Engineer: The site is a helical surface on a DNA repair protein from an unclassified Achromatium, where hydrophobic side chains lie among acidic and basic ones. How does a minibinder cover the greasy parts while satisfying the charges?

The target is: MVFVTSYWLSTKHLRHIAIGTIVMALTVLMSSCKDEGPSPRKTLAAVKAAFQQSILALENEQRKVKTDFKEGRSTLLAFQTALKSAIDKDNEFAKVYNRWREIQGRITVLYDKFLSLVDGADRVYTELDNRANRITDPILRNKIKLELQASISRYAKRLKQSKAGIDRLRAQATQVTDVMSALEVRFTLKVVEDELGNIFKDIDETVEAVMAQLEVLIEESKRFPAASALPNGNG

The starting binder is: GAEEFLRELEELEEELARELIRNGADPDEVRAAFARVRAAARRGYDLKEARRAGAELLLDAETDRDVRIARLYLKIVYSVEARMQ

Predicted structure:
């Protein structure tokens, strides 16, 4: 039970200490009468601004992918109707296949924005670690560095969950085009079945789960820079 | 490109490794991180590809040690990038 108690206390204190430490470090820098230049504050402000831009870019792309999945689902419904009515099946097939190929491309862009966010977060943590290294009290310095390590470890776990979610989005989009390819073979062999029934449920479940995961990541990312700094300097 | 990346890495390695260790990094972890950056450079990665690989290394990390190595990898690539600008 010692490990559980130590973990609980350490996690709780690390969150409070990390927030307080970041505010205290900014206060010390701002109150210094010896101005050796604004580089440390300017550098942190610059990396935080870049990180904020990567958060907005990911948020925008997540919204596009969410919309694209909804519209892609509608192409599947239109194709299912065309199958049942035997009207315009080839045209509706092509629309599904092409749309879901485009969605696969959009998920690739989403992943690119996600990796840019990971890089931006790392630059913020690197700059915070650089500032921690300037603390002359070795006891305080070690405590702050441990808090930073714990913070990035927790954030990295959230990032890993989101990567797995994006991988699931891609797998789902690939499954749609694979089912369409299988139906094309069956049309040629004049064996026709409704292969679409389960895929609607899989799309809805995957999109809901993954978009929720990304929303949590986005909101956590927005709070991290804001919780650690005053908005003066904006950059 | 990739040859400049490897050259700049070799030029900075000794001094940067000492700096990282002075700032508290484990020497074995620093060596592991440099080995990974060098492997990326030898595979022909440019700086953008190396940074993407570093981000993925961080995402795939399972232990705190793995996270520290991935962070050291990214610091090394960032330092090479700064020299090449």
């Amino acid at each position: 039970m010692v490990f559980v108690t130590s973990y609980w206390l350490s996690t709780k204190h690390l969150r409070h200490i990390a927030i307080g430490t970041i505010v205290m470090a900014l206060t010390v820098l701002m109150s210094s009468c010896k101005d050796e230049g604004p580089s440390p504050r300017k550098t942190l402000a610059a990396v935080k601004a870049a990180f904020q831009q990567s958060i907005l870019a990911l948020e925008n792309e997540q919204r596009k992918v969410k919309t694209d999945f909804k519209e892609g689902r509608s192409t599947l419904l239109a194709f299912q109707t065309a199958l049942k009515s035997a009207i315009d099946k080839d045209n509706e097939f092509a629309k599904v296949y092409n749309r879901w190929r485009e969605i696969q491309g959009r998920i690739t862009v989403l992943y690119d924005k996600f990796l840019s966010l990971v890089d931006g977060a790392d630059r913020v943590y690197t700059e915070l670690d650089n500032r921690a290294n300037r603390i002359t009290d070795p006891i305080l310095r070690n405590k702050i560095k441990l808090e930073l390590q714990a913070s990035i470890s927790r954030y990295a776990k959230r990032l890993k969950q989101s990567k797995a979610g994006i991988d699931r989005l891609r797998a789902q989009a690939t499954q749609v085009t694979d089912v369409m390819s299988a139906l094309e073979v069956r049309f040629t062999l004049k064996v026709v079945e409704d292969e679409l029934g389960n895929i609607f449920k899989d799309i809805d479940e995957t999109v809901e789960a993954v978009m929720a995961q990304l929303e949590v990541l986005i909101e956590e990312s927005k709070r991290f820079p804001a919780a650690s700094a005053l908005p003066n300097g904006n950059g | 490109g990739a040859e400049e990346f490897l050259r700049e890495l070799e030029e900075l390695e000794e001094e940067l490794a000492r700096e990282l260790i002075r700032n508290g990094a484990d020497p074995d972890e620093v060596r592991a991180a440099f080995a990974r950056v060098r492997a990326a450079a030898r595979r022909g990665y440019d700086l953008k590809e190396a940074r993407r690989a570093g981000a993925e290394l961080l995402l795939d990390a399972e232990t705190d040690r793995d996270v520290r190595i991935a962070r050291l990898y990214l610091k090394i690539v960032y330092s090479v990038e700064a020299r090449m600008q």

Analyst: Mainly with its third and fourth helices. Every structure and effect here is computed, with nothing measured in a lab. Each variant is compared with the parent, the best design so far.

Engineer: What does A61S do? This binder loop alanine only grazes the target's K160.

Analyst: The predicted effect is neutral, so the parent stays. The pose shifts, but serine also just brushes K160.

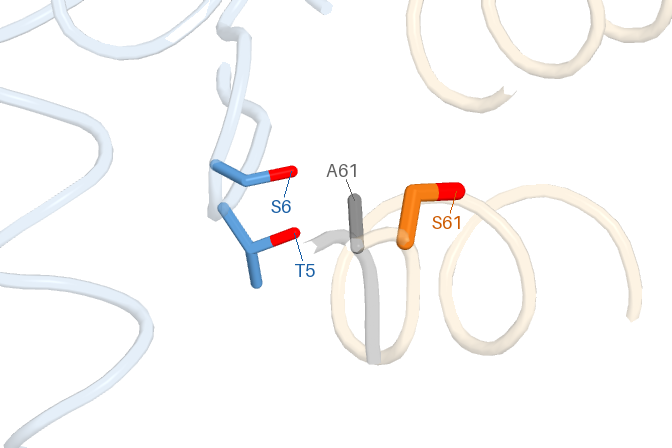
A61S with target T5 and S6; close-ups show the old side chain in gray, the new in orange and target residues in blue. Each close-up shows one of several predicted models, with close polar atoms joined by dashes; the text follows the consensus of the predictions, so the two can differ.

Engineer: In the binder's first helix, N23 rests against target N133 and has a backbone-mediated hydrogen bond with K145. What about N23Y?

Analyst: That comes out negative, with no reliable pose predicted. The ring may be too bulky for this polar spot.

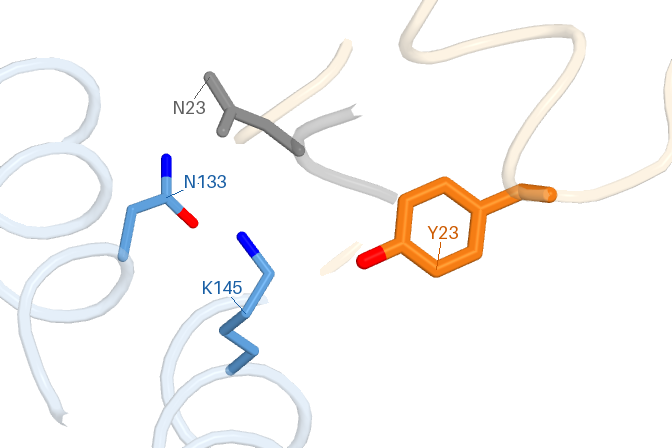
N23Y overlaid on the parent's pose, with target N133 and K145.

Engineer: A55, in helix 3, sits against the target's V118. How does A55K fare?

Analyst: The predicted effect is negative, and the binder's placement becomes uncertain. A long, charged chain probably fits poorly where a methyl group meets valine.

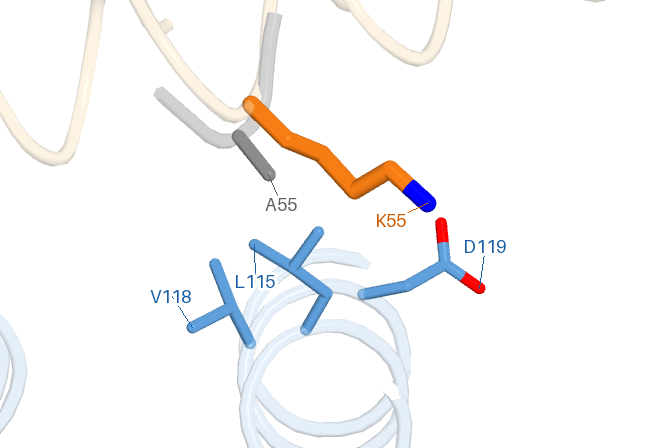
A55K with target L115, V118 and D119.

Engineer: And D64Q? That helix 4 aspartate hydrogen-bonds to target S153.

Analyst: Essentially no predicted change, so it is not kept. Glutamine hardly reaches S153, the pose moves, and binder R71 leaves target I152. The hydrogen bond appears dispensable.

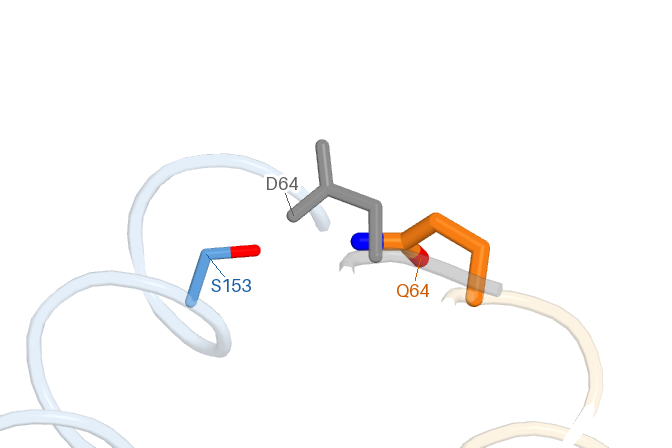
D64Q with target S153.

Engineer: K75, also in helix 4, lies on target T126 and forms a salt bridge with D129. What happens with K75L?

Analyst: The prediction is negative and gives no dependable pose. Leucine cannot pair with D129, which likely leaves that acid unsatisfied.

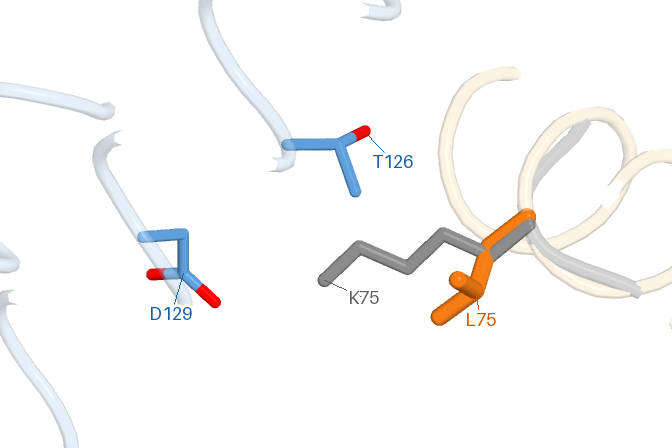
K75L overlaid on the parent's pose, with target T126 and D129.

Engineer: Along the same helix, R68 leans on the target's Q149. How about R68Q?

Analyst: Its predicted effect is negative, with the docking left uncertain. Without a trustworthy pose, the cause is unclear.

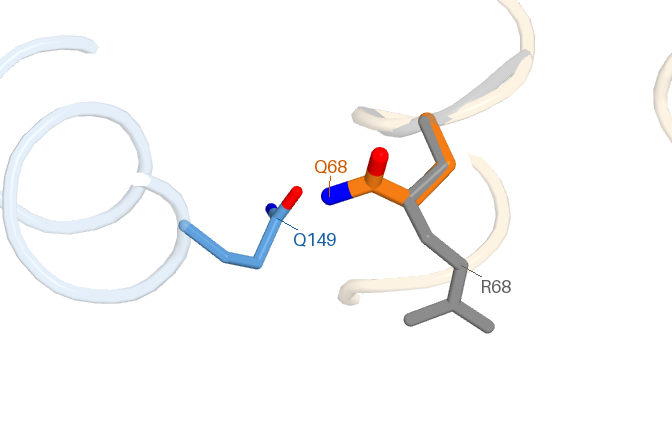
R68Q overlaid on the parent's pose, with target Q149.

Engineer: And R68S, replacing that same arginine at Q149?

Analyst: Neutral in the prediction, so the parent stands. Serine makes no lasting target contact; in a shifted pose, binder A55 gains L115 while R71 loses I152. Arginine therefore seems inessential, and its loss alone cannot explain the glutamine result.

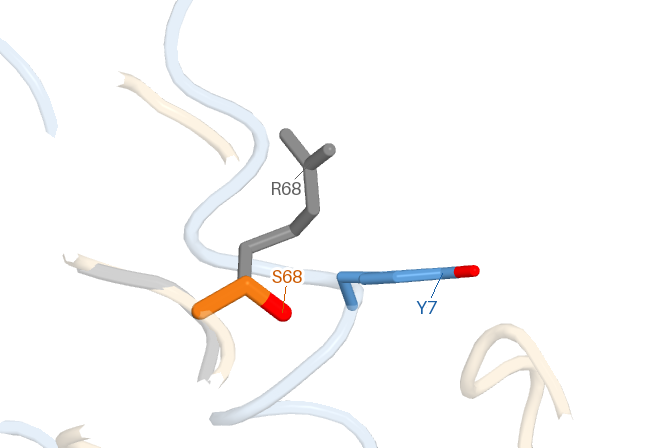
R68S with target Y7, the parent laid onto the new pose.

Engineer: What about L58N with E81D? L58 in helix 3 skims target V118, and E81 in helix 4 skims R123.

Analyst: Together they have a negative predicted effect, and no convincing pose emerges. Asparagine sacrifices hydrophobic surface and aspartate shortens the acid's reach. Both are also poorer helix formers, but neither can be singled out.

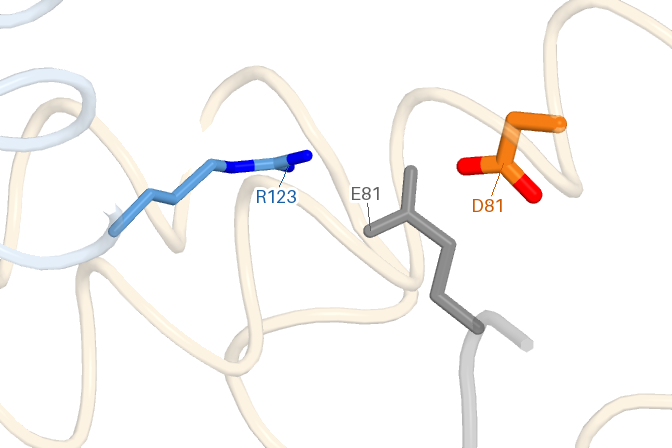
E81D overlaid on the parent's pose, with target R123.

Engineer: L74, in helix 4, packs against the target's D122. What does L74F give?

Analyst: A strongly positive predicted effect, making this the new parent. The ring lies against both D119 and D122. Binder R51 now packs against D119, Y78 hydrogen-bonds to its backbone, and A55 reaches L115, although E56 loses its bond to Y111. The benefit may come from how the surrounding interface settles, rather than from the ring itself.

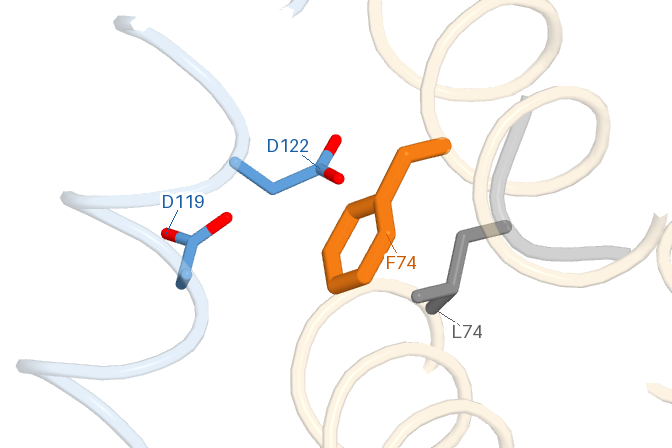
L74F with target D119 and D122.

Engineer: In this parent, A61 has a backbone hydrogen bond with target K160. What does A61S do here?

Analyst: The predicted effect is neutral, and alanine stays. Serine keeps the bond, as expected when it does not involve the binder's side chain.

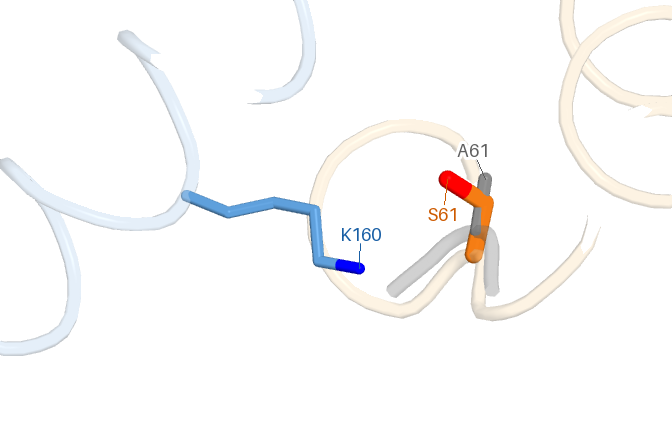
A61S with target K160.

Engineer: R51, in helix 3, packs and forms a salt bridge with target D119, but sits near the like-charged R123. What about R51Y?

Analyst: Strongly negative, with no credible pose predicted. Pairing with D119 probably matters more than relieving repulsion from R123, though the ring could also fit badly.

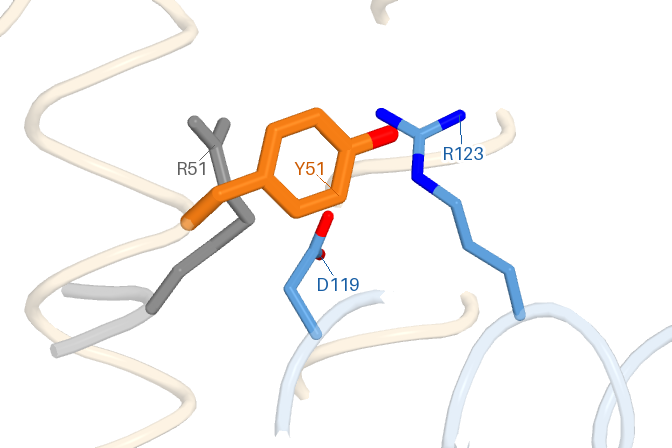
R51Y with target D119 and R123.

Engineer: A82, near the end of helix 4, has no persistent target contact. And A82G?

Analyst: The predicted effect is negative. Glycine makes no stable contact either, yet binder A55 loses L115 and Y78 loses a hydrogen bond to R123's backbone. Glycine's flexibility may loosen the helix that positions Y78.

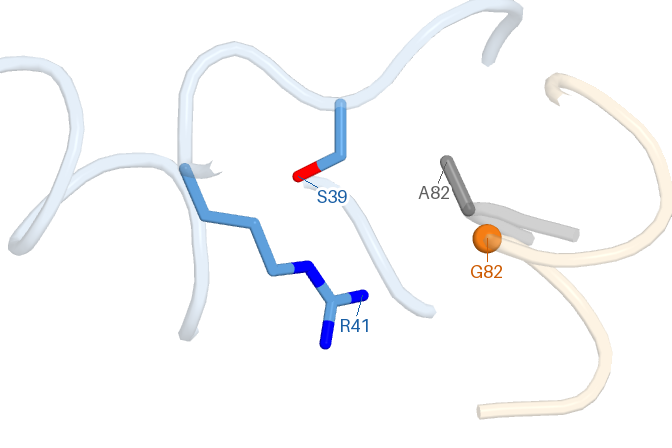
A82G with target S39 and R41.

Engineer: V67, in helix 4, only brushes the target's I152 and S153. How does V67F do?

Analyst: It is predicted to be positive and becomes the parent. Phenylalanine packs against I152 and A156, plausibly covering hydrophobic surface that valine could not reach. As the pose shifts, binder L59 gains K160, while R71 leaves Y125 and Y78 gives up its hydrogen bonding to D119.

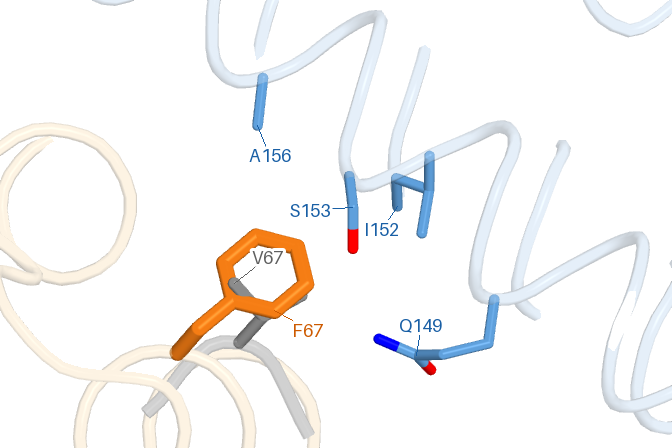
V67F with target Q149, I152, S153 and A156.

Engineer: R52, in helix 3, forms a salt bridge with target D112 and lies against L115. What of R52W?

Analyst: The predicted effect is large and negative. Tryptophan touches both residues but cannot supply the salt bridge, the likely cost. The pose moves and binder E56 loses L115. K75 gains T126 and Y78 bonds to D119 again, evidently without compensating.

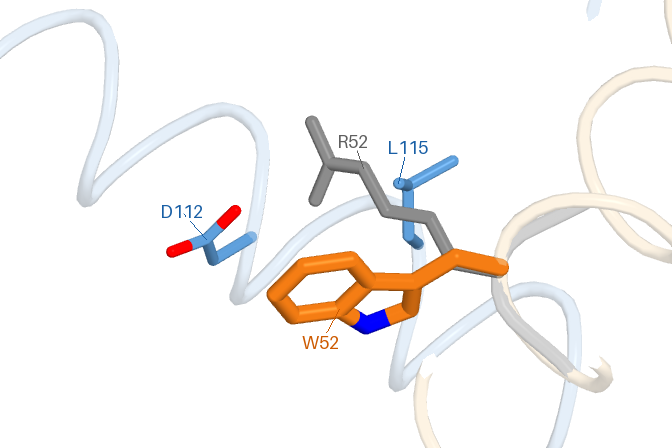
R52W with target D112 and L115, the parent laid onto the new pose.

Engineer: What about E8K with F74A? E8, in helix 1, has no regular target contact, while F74 covers the target's D119 and D122.

Analyst: The pair has a positive predicted effect and is carried forward. K8 stays off the interface, and A74 touches only D122. In the shifted pose, binder R51 packs against R123, K75 against T126, and A55 trades L115 for D119. Alanine might let the helices reseat, or lysine might act through overall charge; their shares cannot be separated. Since phenylalanine and alanine both appear in improved variants, position 74 follows no simple size rule.

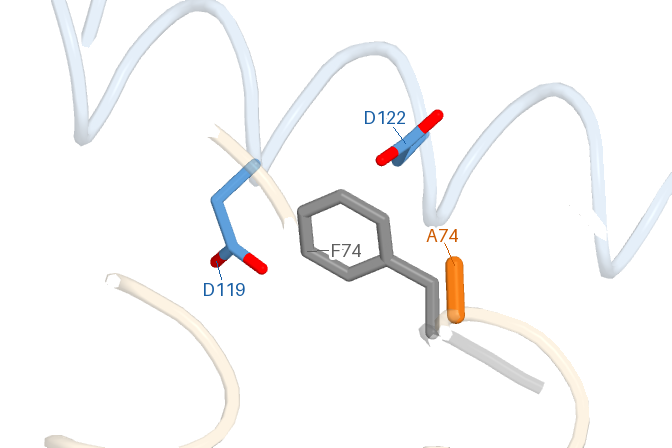
F74A with target D119 and D122.

Engineer: Y78, in helix 4, lies against target V47, R123 and T126 and hydrogen-bonds to E127. What does Y78R do?

Analyst: Here the prediction is negative. Arginine forms salt bridges with D119 and D122 and hydrogen-bonds to T126, but presses against the like-charged R123 and abandons V47 and E127. Binder L58 gains D122 and R71 pairs with D129, while R51 and A55 lose their packing on D119. The new ion pairs apparently do not repay the lost ring packing and added repulsion.

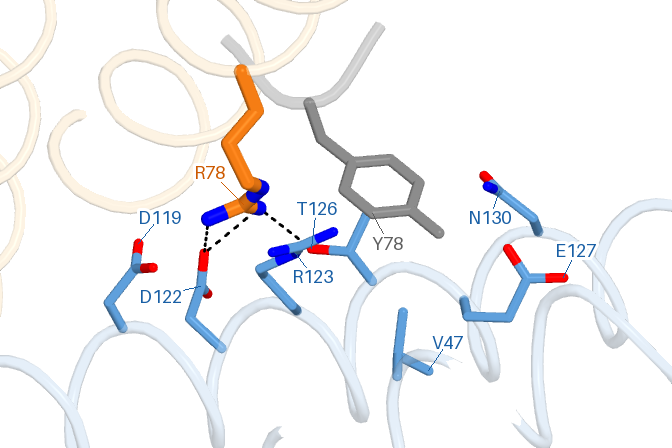
Y78R with target V47, D119, D122, R123, T126, E127 and N130.

Engineer: L59, in helix 3, nestles among the target's F114, V118, L159 and K163. And L59W?

Analyst: A strongly negative effect is predicted. Tryptophan keeps F114 and K163 and reaches L115 and K160, but leaves V118 and L159. Binder L58 gains A156, while A55 loses D119 and E56 loses Y111 and L115. The ring is probably too large for leucine's hollow and disturbs its neighbors.

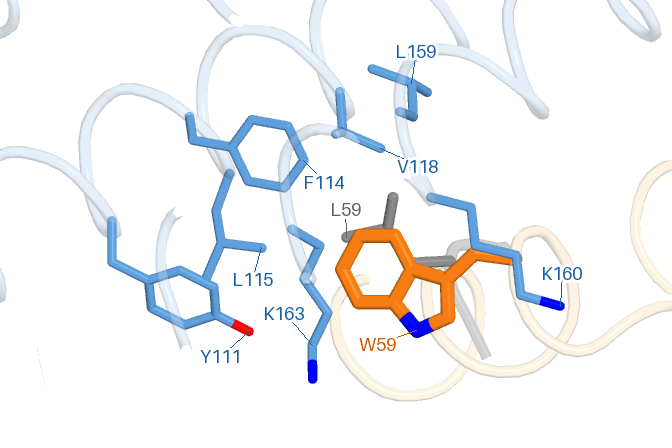
L59W with target Y111, F114, L115, V118, L159, K160 and K163.

Engineer: Which design is best overall?

Analyst: The one carrying E8K, V67F and alanine in place of the original L74. Its interface is confidently modelled, and the predicted effect relative to the start is strongly positive.

Its sequence is: GAEEFLRKLEELEEELARELIRNGADPDEVRAAFARVRAAARRGYDLKEARRAGAELLLDAETDRDFRIARLYAKIVYSVEARMQ

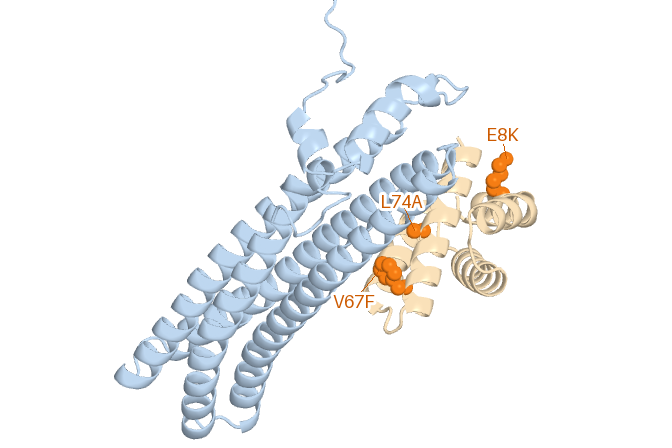
The final complex, with the target in pale blue, the binder in pale orange and side chains that differ from the start as orange spheres.

Engineer: So what does this target want from a binder?

Analyst: The predictions favor hydrophobic side chains sized to their sites: leucine at binder position 59 among target F114, V118 and L159, alanine at 55 against V118, and phenylalanine at 67 over I152 and A156. Tyrosine at 78 combines packing with a hydrogen bond to E127.

They also favor basic residues facing the target's acids: R51 at D119, R52 at D112 and K75 at D129. R71 pairs with D122 too, though no swap tests it. Position 74 does best as alanine, with the caveat that it arrives alongside K8. Positions 61 and 64 tolerate the polar swaps tried.

They disfavor trading salt bridges for uncharged bulk, oversized side chains at 23, 55 or 59, arginine at 78 beside the target's R123, and glycine at 82, even though that position makes no steady contact with the target.